The target was the preprotein translocase subunit SecB from Eubacteriales, possibly a single domain of it, with this sequence: MNINEIVKFPNQLIHVETTHVKSEKSGKLKHNEFNIEAHVEGEILDKNNGKSIITIKVSNDEYYIEITKAGEFKFEQQIEDEKEAKLFLEVQGVRILWSYVREDIYSISAKMLPHPIMIPTIDVLQTIKKAQ

The starting binder was a nanobody of 123 residues: QVQLVESGGGLVQAGGSLRLSCTASGRTLSNYIVAWFRQAPGKERDRVSAISYDGSSTWYHDSVKGRFTISRDNAKNTVYLQMNSLKPEDTAVYYCAAGIINSKSNENFYGYWGQGTQVTVSS

This is the structural model for those sequences.
Amino acid sequence: MNINEIVKFPNQLIHVETTHVKSEKSGKLKHNEFNIEAHVEGEILDKNNGKSIITIKVSNDEYYIEITKAGEFKFEQQIEDEKEAKLFLEVQGVRILWSYVREDIYSISAKMLPHPIMIPTIDVLQTIKKAQ
Amino acid sequence: QVQLVESGGGLVQAGGSLRLSCTASGRTLSNYIVAWFRQAPGKERDRVSAISYDGSSTWYHDSVKGRFTISRDNAKNTVYLQMNSLKPEDTAVYYCAAGIINSKSNENFYGYWGQGTQVTVSS
Repeated sequence: MNINEIVKFPNQLIHVETTHVKSEKSGKLKHNEFNIEAHVEGEILDKNNGKSIITIKVSNDEYYIEITKAGEFKFEQQIEDEKEAKLFLEVQGVRILWSYVREDIYSISAKMLPHPIMIPTIDVLQTIKKAQ
Repeated sequence: QVQLVESGGGLVQAGGSLRLSCTASGRTLSNYIVAWFRQAPGKERDRVSAISYDGSSTWYHDSVKGRFTISRDNAKNTVYLQMNSLKPEDTAVYYCAAGIINSKSNENFYGYWGQGTQVTVSS
């Protein structure tokens, strides 16, 4: 294996931005248990570009942290099937942007809670297989 | 494991109302996003509505906004879909589904599914 060469995916994440940050602390109770929920969607921008949008909220009765990341993807080949492209963008939103939000939650929680929160890494393929 | 059971489907005249219920057993729904999907004959299954685990956020398909309302009662372990001003195009099998990822287009992110309940809207 030549470690000095990489093989790129045909659809590349070319831009990431944070569009929403909201966090609040209201209690001192437990800090080790929390709920995670996420909302993911894909948008077609033009023939070769799409946007993946993920919002992740971690919360319990003591606090919440809610982050939205938007990632712009450039498609090597023109998008011909918009539904298929949106499904791809939703999967990439979870596969790639989850880690960006994971870092944000760690950083924000380190500032507001006694211990930082590390949400789990996600196995996207197994998560999808569990549904079917 | 979460086991979901839908109820409240049936036959209704256009302009009428129905309330669907989704009740869980085995585990509490209070940790999950719940969504309603529907599938008309010959069509793909689409997400109709979703509600966050604590009810603080809701989502609706554009075709049902203003007519359908999703709600939850975590003490009863139940999620509701109130369907008002029903139209023949609302005719479908309605499914409830639960998970921690609310996917707009990819139903495979929902790990738990009910068996479905038929809603028929006559003209």

Residues are numbered sequentially along each chain, without an antibody numbering scheme. All structures and binding effects described here were computed, and none was measured.

The site combined a strand of the target, running through E37, A38, H39 and V40, with a helical surface bearing L87, E90, V91, V94 and I128. The nanobody's CDR3 loop paired with the strand through backbone hydrogen bonds and continued across the helices, while CDR1 and CDR2 met the target around E37. Each variant was made by mutating the reference, the best design up to that point, and was compared with it.

The first variant combined I101L and N102S in CDR3. I101 had packed against target A38 and V94, while N102 had formed backbone hydrogen bonds with target A38 and V40 and had both packed against and hydrogen-bonded to target H39. The variant was predicted to bind far worse, with no reliable placement on the target, and was dropped. Leucine branches at a different carbon from isoleucine, and serine has less reach than asparagine. Either difference could have disturbed the strand pairing, but their effects could not be separated.

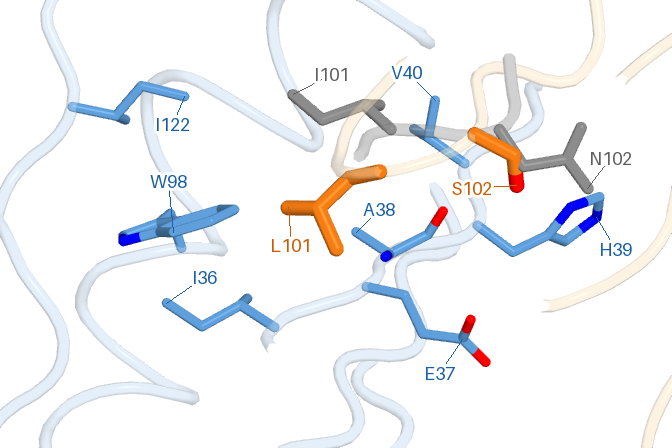
I101L and N102S overlaid on the reference pose near target A38, H39 and V40, with old side chains in gray, new ones in orange and target residues in blue. These views use one predicted model apiece and draw its polar contacts as dashes; the description keeps to bonds found in a majority of the models.

F109Y added a hydroxyl to a CDR3 ring that had rested on target V91, V94 and I128. By the model, this variant was much less likely to bind, and no dependable pose emerged. The surface under the ring was nonpolar, so the hydroxyl may have lacked both room and a hydrogen-bonding partner. Even a one-atom addition can be costly in a close-fitting hydrophobic site.

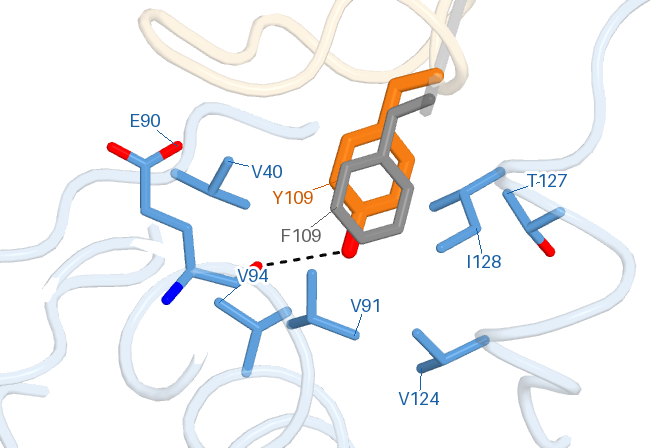
F109Y among target V91, V94, V124 and I128.

Y110G removed the neighboring side chain, which had only grazed target A131. Predicted binding fell sharply, and the complex could not be modelled with confidence. So slight a contact did not explain the loss. The tyrosine may have supported the fold of CDR3, and glycine would also have made the backbone more flexible.

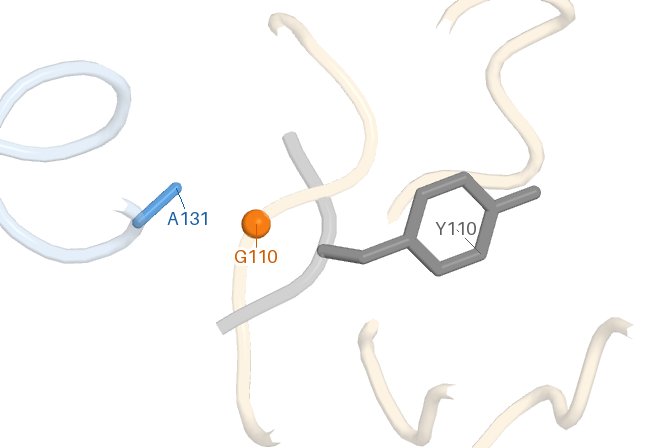
Y110G superimposed on the reference pose beside target A131.

The next variant paired I33V in CDR1 with S57R in CDR2. I33 had packed against target E37, whereas the binder's S57 had made no lasting contact. This variant was predicted to bind better and became the reference, carrying both mutations forward. V33 still packed against target E37, and R57 had no stable partner on the target. Elsewhere, the binder's F109 gained contact with target V124, while its D54 and S56 lost a salt bridge and a hydrogen bond to target K57. These shifts suggested a small reseating of the nanobody, but they did not clearly explain the gain or show which mutation produced it.

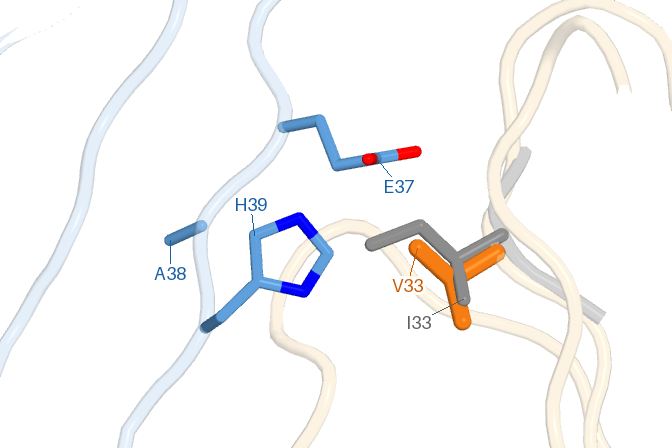
I33V next to target E37, A38 and H39.

S52F in CDR2 was then tested with N106Q in CDR3. S52 had lightly touched target E37, and N106 had packed against target L87, with a backbone hydrogen bond to target E90 in the starting design. The pair made binding much less likely, by the model, and left the pose uncertain. A phenyl ring may have been too large for the serine's place, or the longer glutamine may have fitted poorly against the helix. Neither mutation was kept.

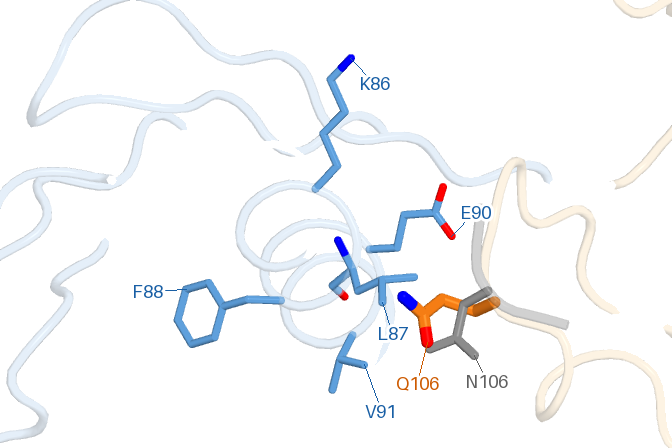
N106Q shown on the reference pose near target L87, E90 and V91.

S103Y replaced a CDR3 serine that had hydrogen-bonded to target E90. The prediction was for far worse binding, without a trustworthy pose. Tyrosine also has a hydroxyl, but holds it at the far end of a ring. It probably could not reach the glutamate in the same way without crowding the space between strand and helix.

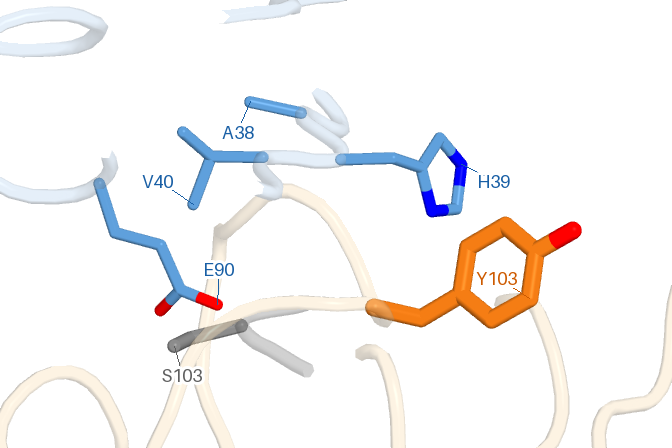
S103Y placed on the reference pose near target V40 and E90.

I100M altered a CDR3 residue whose backbone had hydrogen-bonded to that of target A38. This variant was predicted to bind much worse, and the model found no convincing arrangement for it. Methionine can make the same backbone bonds, so the effect was presumably indirect. Isoleucine is branched at its beta carbon and favors an extended backbone, which may have helped hold this segment ready to pair with the target strand.

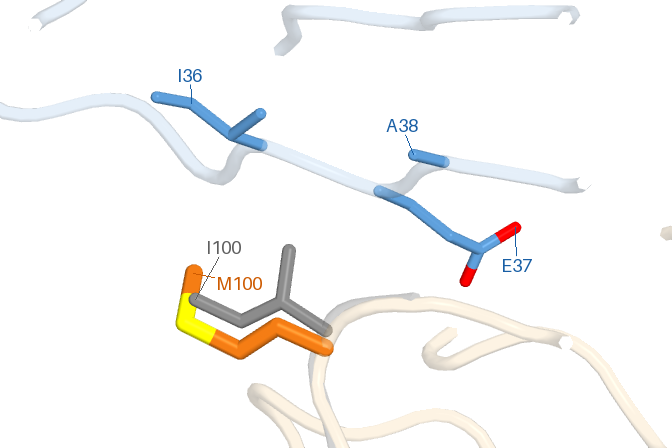
I100M alongside target I36, E37 and A38.

K104P put proline into CDR3 where the lysine had packed against target E41 and shared a backbone hydrogen bond with target V40. By the model, the variant was more likely to bind, and it replaced the reference. P104 gave up both contacts and packed against target E90. The binder's I101 gained contact with target V40 and its N108 with target A131, while F109 exchanged target V124 and I128 for T127. Proline has no backbone NH to donate, but its ring restricts the chain. It plausibly steadied the turn from the target strand toward the helix by enough to outweigh the lost bond.

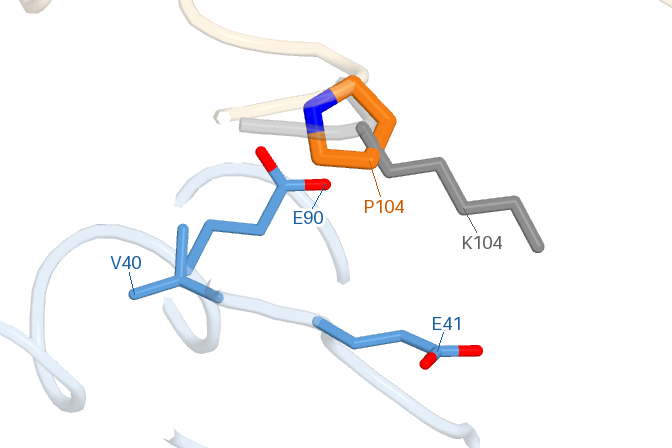
K104P with target V40, E41 and E90.

N106R and F109L were introduced together. N106 had lain against target L87, and F109 now covered target V91, V94 and T127. Much worse binding was predicted, no pose was well supported, and the reference was retained. Leucine may have filled the hydrophobic site less completely than phenylalanine, while arginine brought a long, charged side chain next to a target leucine. The result could not be assigned to either alone.

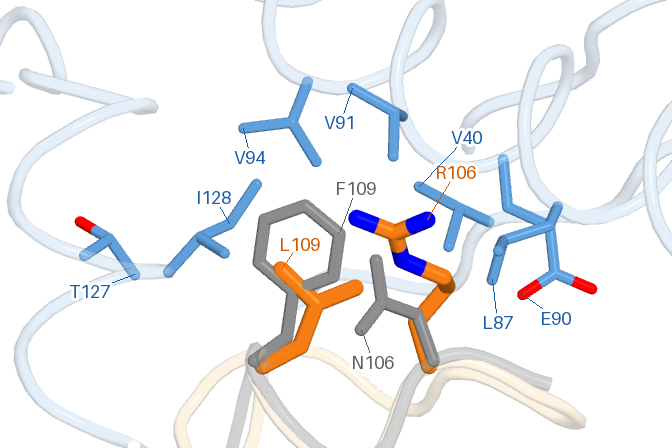
F109L and N106R overlaid on the reference pose near target L87, V91, V94 and T127.

Another double variant combined N102I with F109I. N102 had maintained its backbone bonds to target A38 and V40 and its contacts with target H39, and F109 had packed on the same helical patch as before. The model judged this variant far less likely to bind and could not place it reliably. Isoleucine has no side-chain group for hydrogen bonding at 102 and no flat ring for position 109. Either loss could have been responsible, although the result agreed with the earlier signs that the patch suited phenylalanine closely.

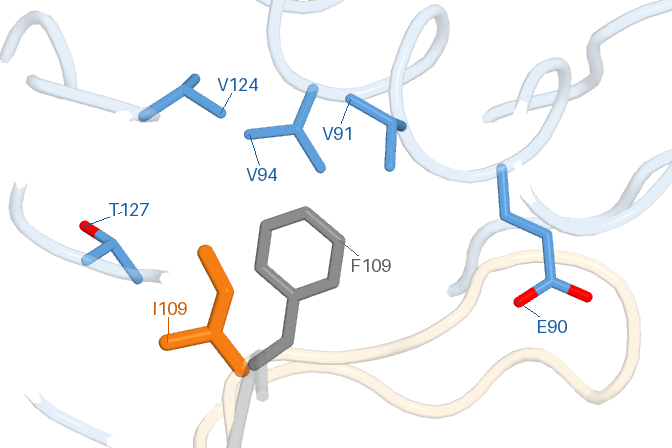
F109I superimposed on the reference pose near target V91, V94 and T127.

S103H again changed the serine that had hydrogen-bonded to target E90. Binding was predicted to be far worse, and the pose was unresolved. Histidine can donate a hydrogen bond to a carboxylate, so polarity alone seemed insufficient. Together with S103Y, the result suggested that this position had room only for a small side chain.

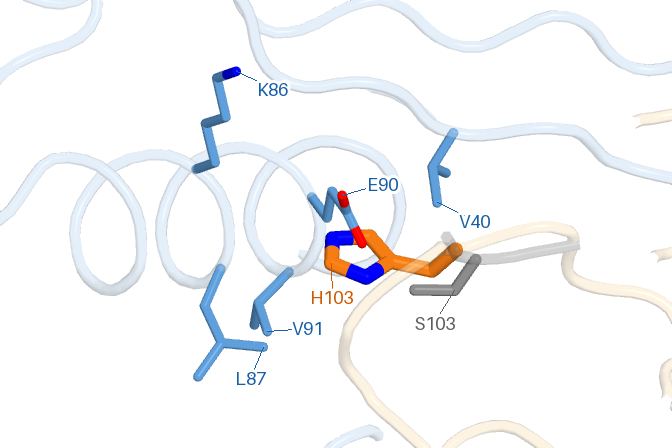
S103H shown on the reference pose near target V40, L87 and E90.

Y53I changed a CDR2 tyrosine that had packed against target N35 and E37, hydrogen-bonded to target S59 and made a backbone hydrogen bond to target E37. The variant was predicted to bind better and was adopted as the reference. I53 preserved the packing and the backbone bond but lost the bond to target S59. The binder's D54 recovered its salt bridge with target K57, P104 picked up the contact with target V40 that I101 lost, and F109 regained target V124. The more compact side chain may have let CDR2 settle more favorably on the strand, making the tyrosine hydroxyl dispensable.

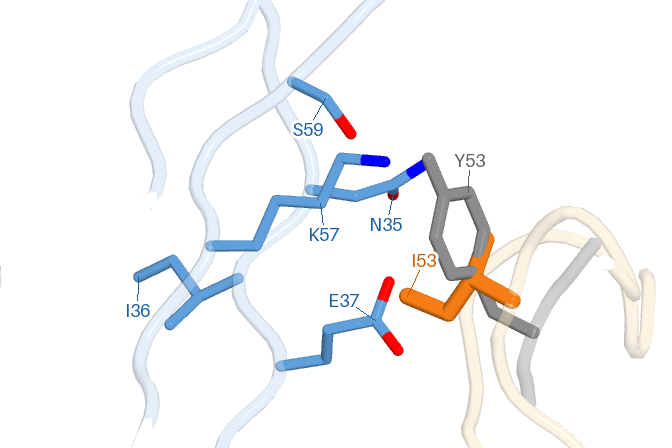
Y53I near target N35, E37, K57 and S59.

S52R and D54N changed the residues on either side of I53. S52 had just brushed target E37 and H39, and D54 had formed the salt bridge with target K57. This combination was much less likely to bind, by the model, and yielded no credible pose. Asparagine removed the negative charge facing the lysine, and arginine added bulk and positive charge nearby. Either could have mattered, particularly since an earlier improvement had occurred despite the loss of this salt bridge.

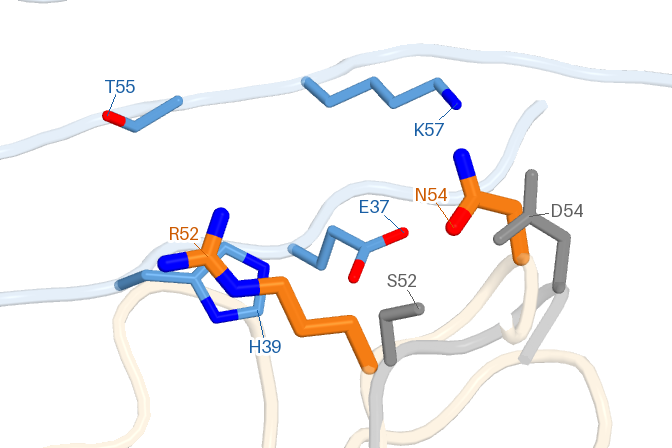
S52R and D54N placed on the reference pose near target E37, H39 and K57.

G111P substituted proline for a CDR3 glycine that had no persistent contact with the target. The variant was predicted to bind about as well as the reference and was not carried forward. P111 likewise made no steady contact. The loop apparently tolerated the constraint here without benefiting from it.

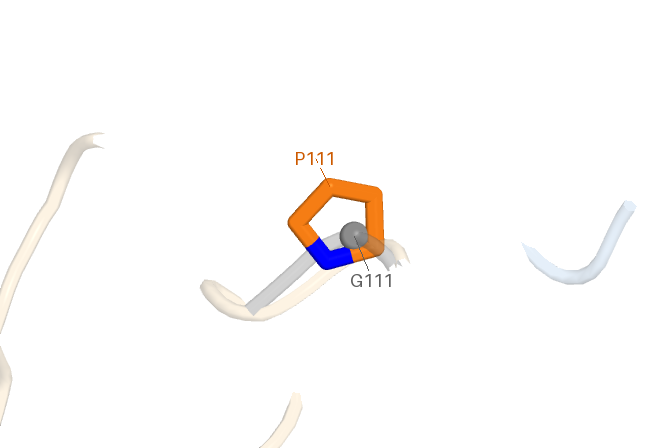
G111P, with no target residue close enough to be drawn.

I101Y enlarged a CDR3 side chain that had packed against target V94. Predicted binding was much worse, with no secure placement of the nanobody. The ring and its hydroxyl were probably a poor match for the nonpolar space between strand and helix. The earlier variant containing leucine here had also lost its pose, consistent with a preference for the shape of isoleucine, though it had carried a second mutation.

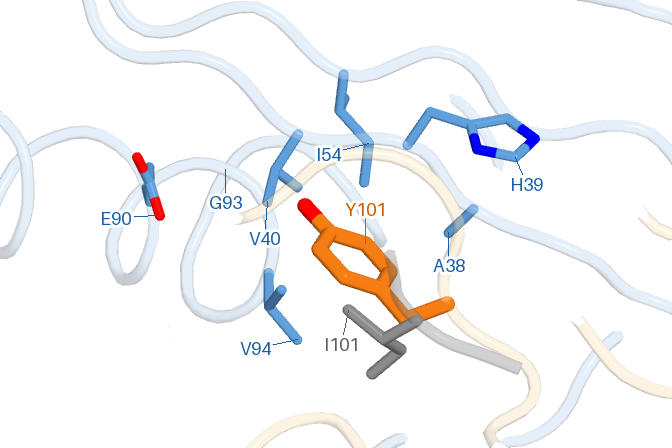
I101Y overlaid on the reference pose near target A38, V40 and V94.

S52N was combined with S103T. S52 had made only marginal contact with target E37 and H39, while S103 had supplied its hydrogen bond to target E90. The model made this variant far less likely to bind and gave it no reliable pose. Threonine retains a hydroxyl but adds a methyl group, and asparagine is also larger than serine. Crowding at either position would fit the earlier results, but this pair could not show where it arose.

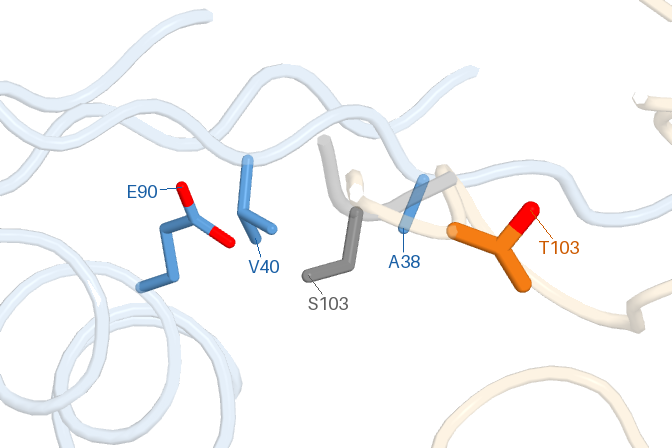
S103T superimposed on the reference pose near target A38, V40 and E90.

V33L lengthened a CDR1 side chain that by then touched target E37 and H39 only lightly. The predicted binding was essentially unchanged, so valine was retained. L33 made similarly faint contacts and also grazed target A38, while the binder's I101 gained packing against target W98. Position 33 seemed to accept more than one aliphatic side chain, and the added contacts brought no evident advantage.

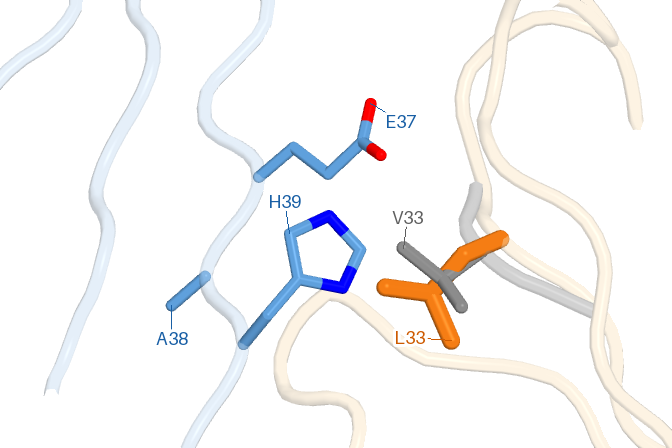
V33L beside target E37, A38 and H39.

The best design overall carried I33V, Y53I, S57R and K104P. It was predicted to bind far better than the starting nanobody, and its interface was modelled with confidence. Its sequence was: QVQLVESGGGLVQAGGSLRLSCTASGRTLSNYVVAWFRQAPGKERDRVSAISIDGSRTWYHDSVKGRFTISRDNAKNTVYLQMNSLKPEDTAVYYCAAGIINSPSNENFYGYWGQGTQVTVSS

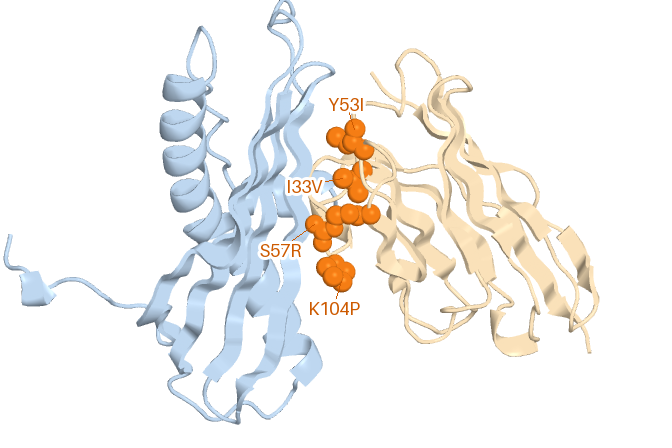
The final complex, with the target in pale blue, the binder in pale orange and the side chains that differ from the start as orange spheres.

For this target, the predictions favored a CDR3 that paired with the exposed strand and then covered the adjacent helices. Along the strand, the binder's I100 and N102 bonded to the backbone of target A38 and V40, with N102 and W59 meeting target H39. On the helices, the binder's I101 and F109 supplied nonpolar packing around target V94, its small polar S103 and S105 bonded to target E90, and N106 and N108 lay against target L87 and I128. Proline was preferred to lysine at the turn at 104, and isoleucine to tyrosine at 53. At the margins, the binder's D54 and E44 complemented target K57 and K83.

The predictions argued against rings at 101 or 103, a hydroxyl on the ring at 109, methionine at 100 and glycine at 110, despite the slight target contact of Y110. Larger residues at 52 and replacements at 54, 102 and 106 also appeared only in variants predicted to bind far worse, although none was tested alone. Positions 33 and 111 allowed some latitude, whereas the core of CDR3 appeared to require a close match in side-chain size and shape.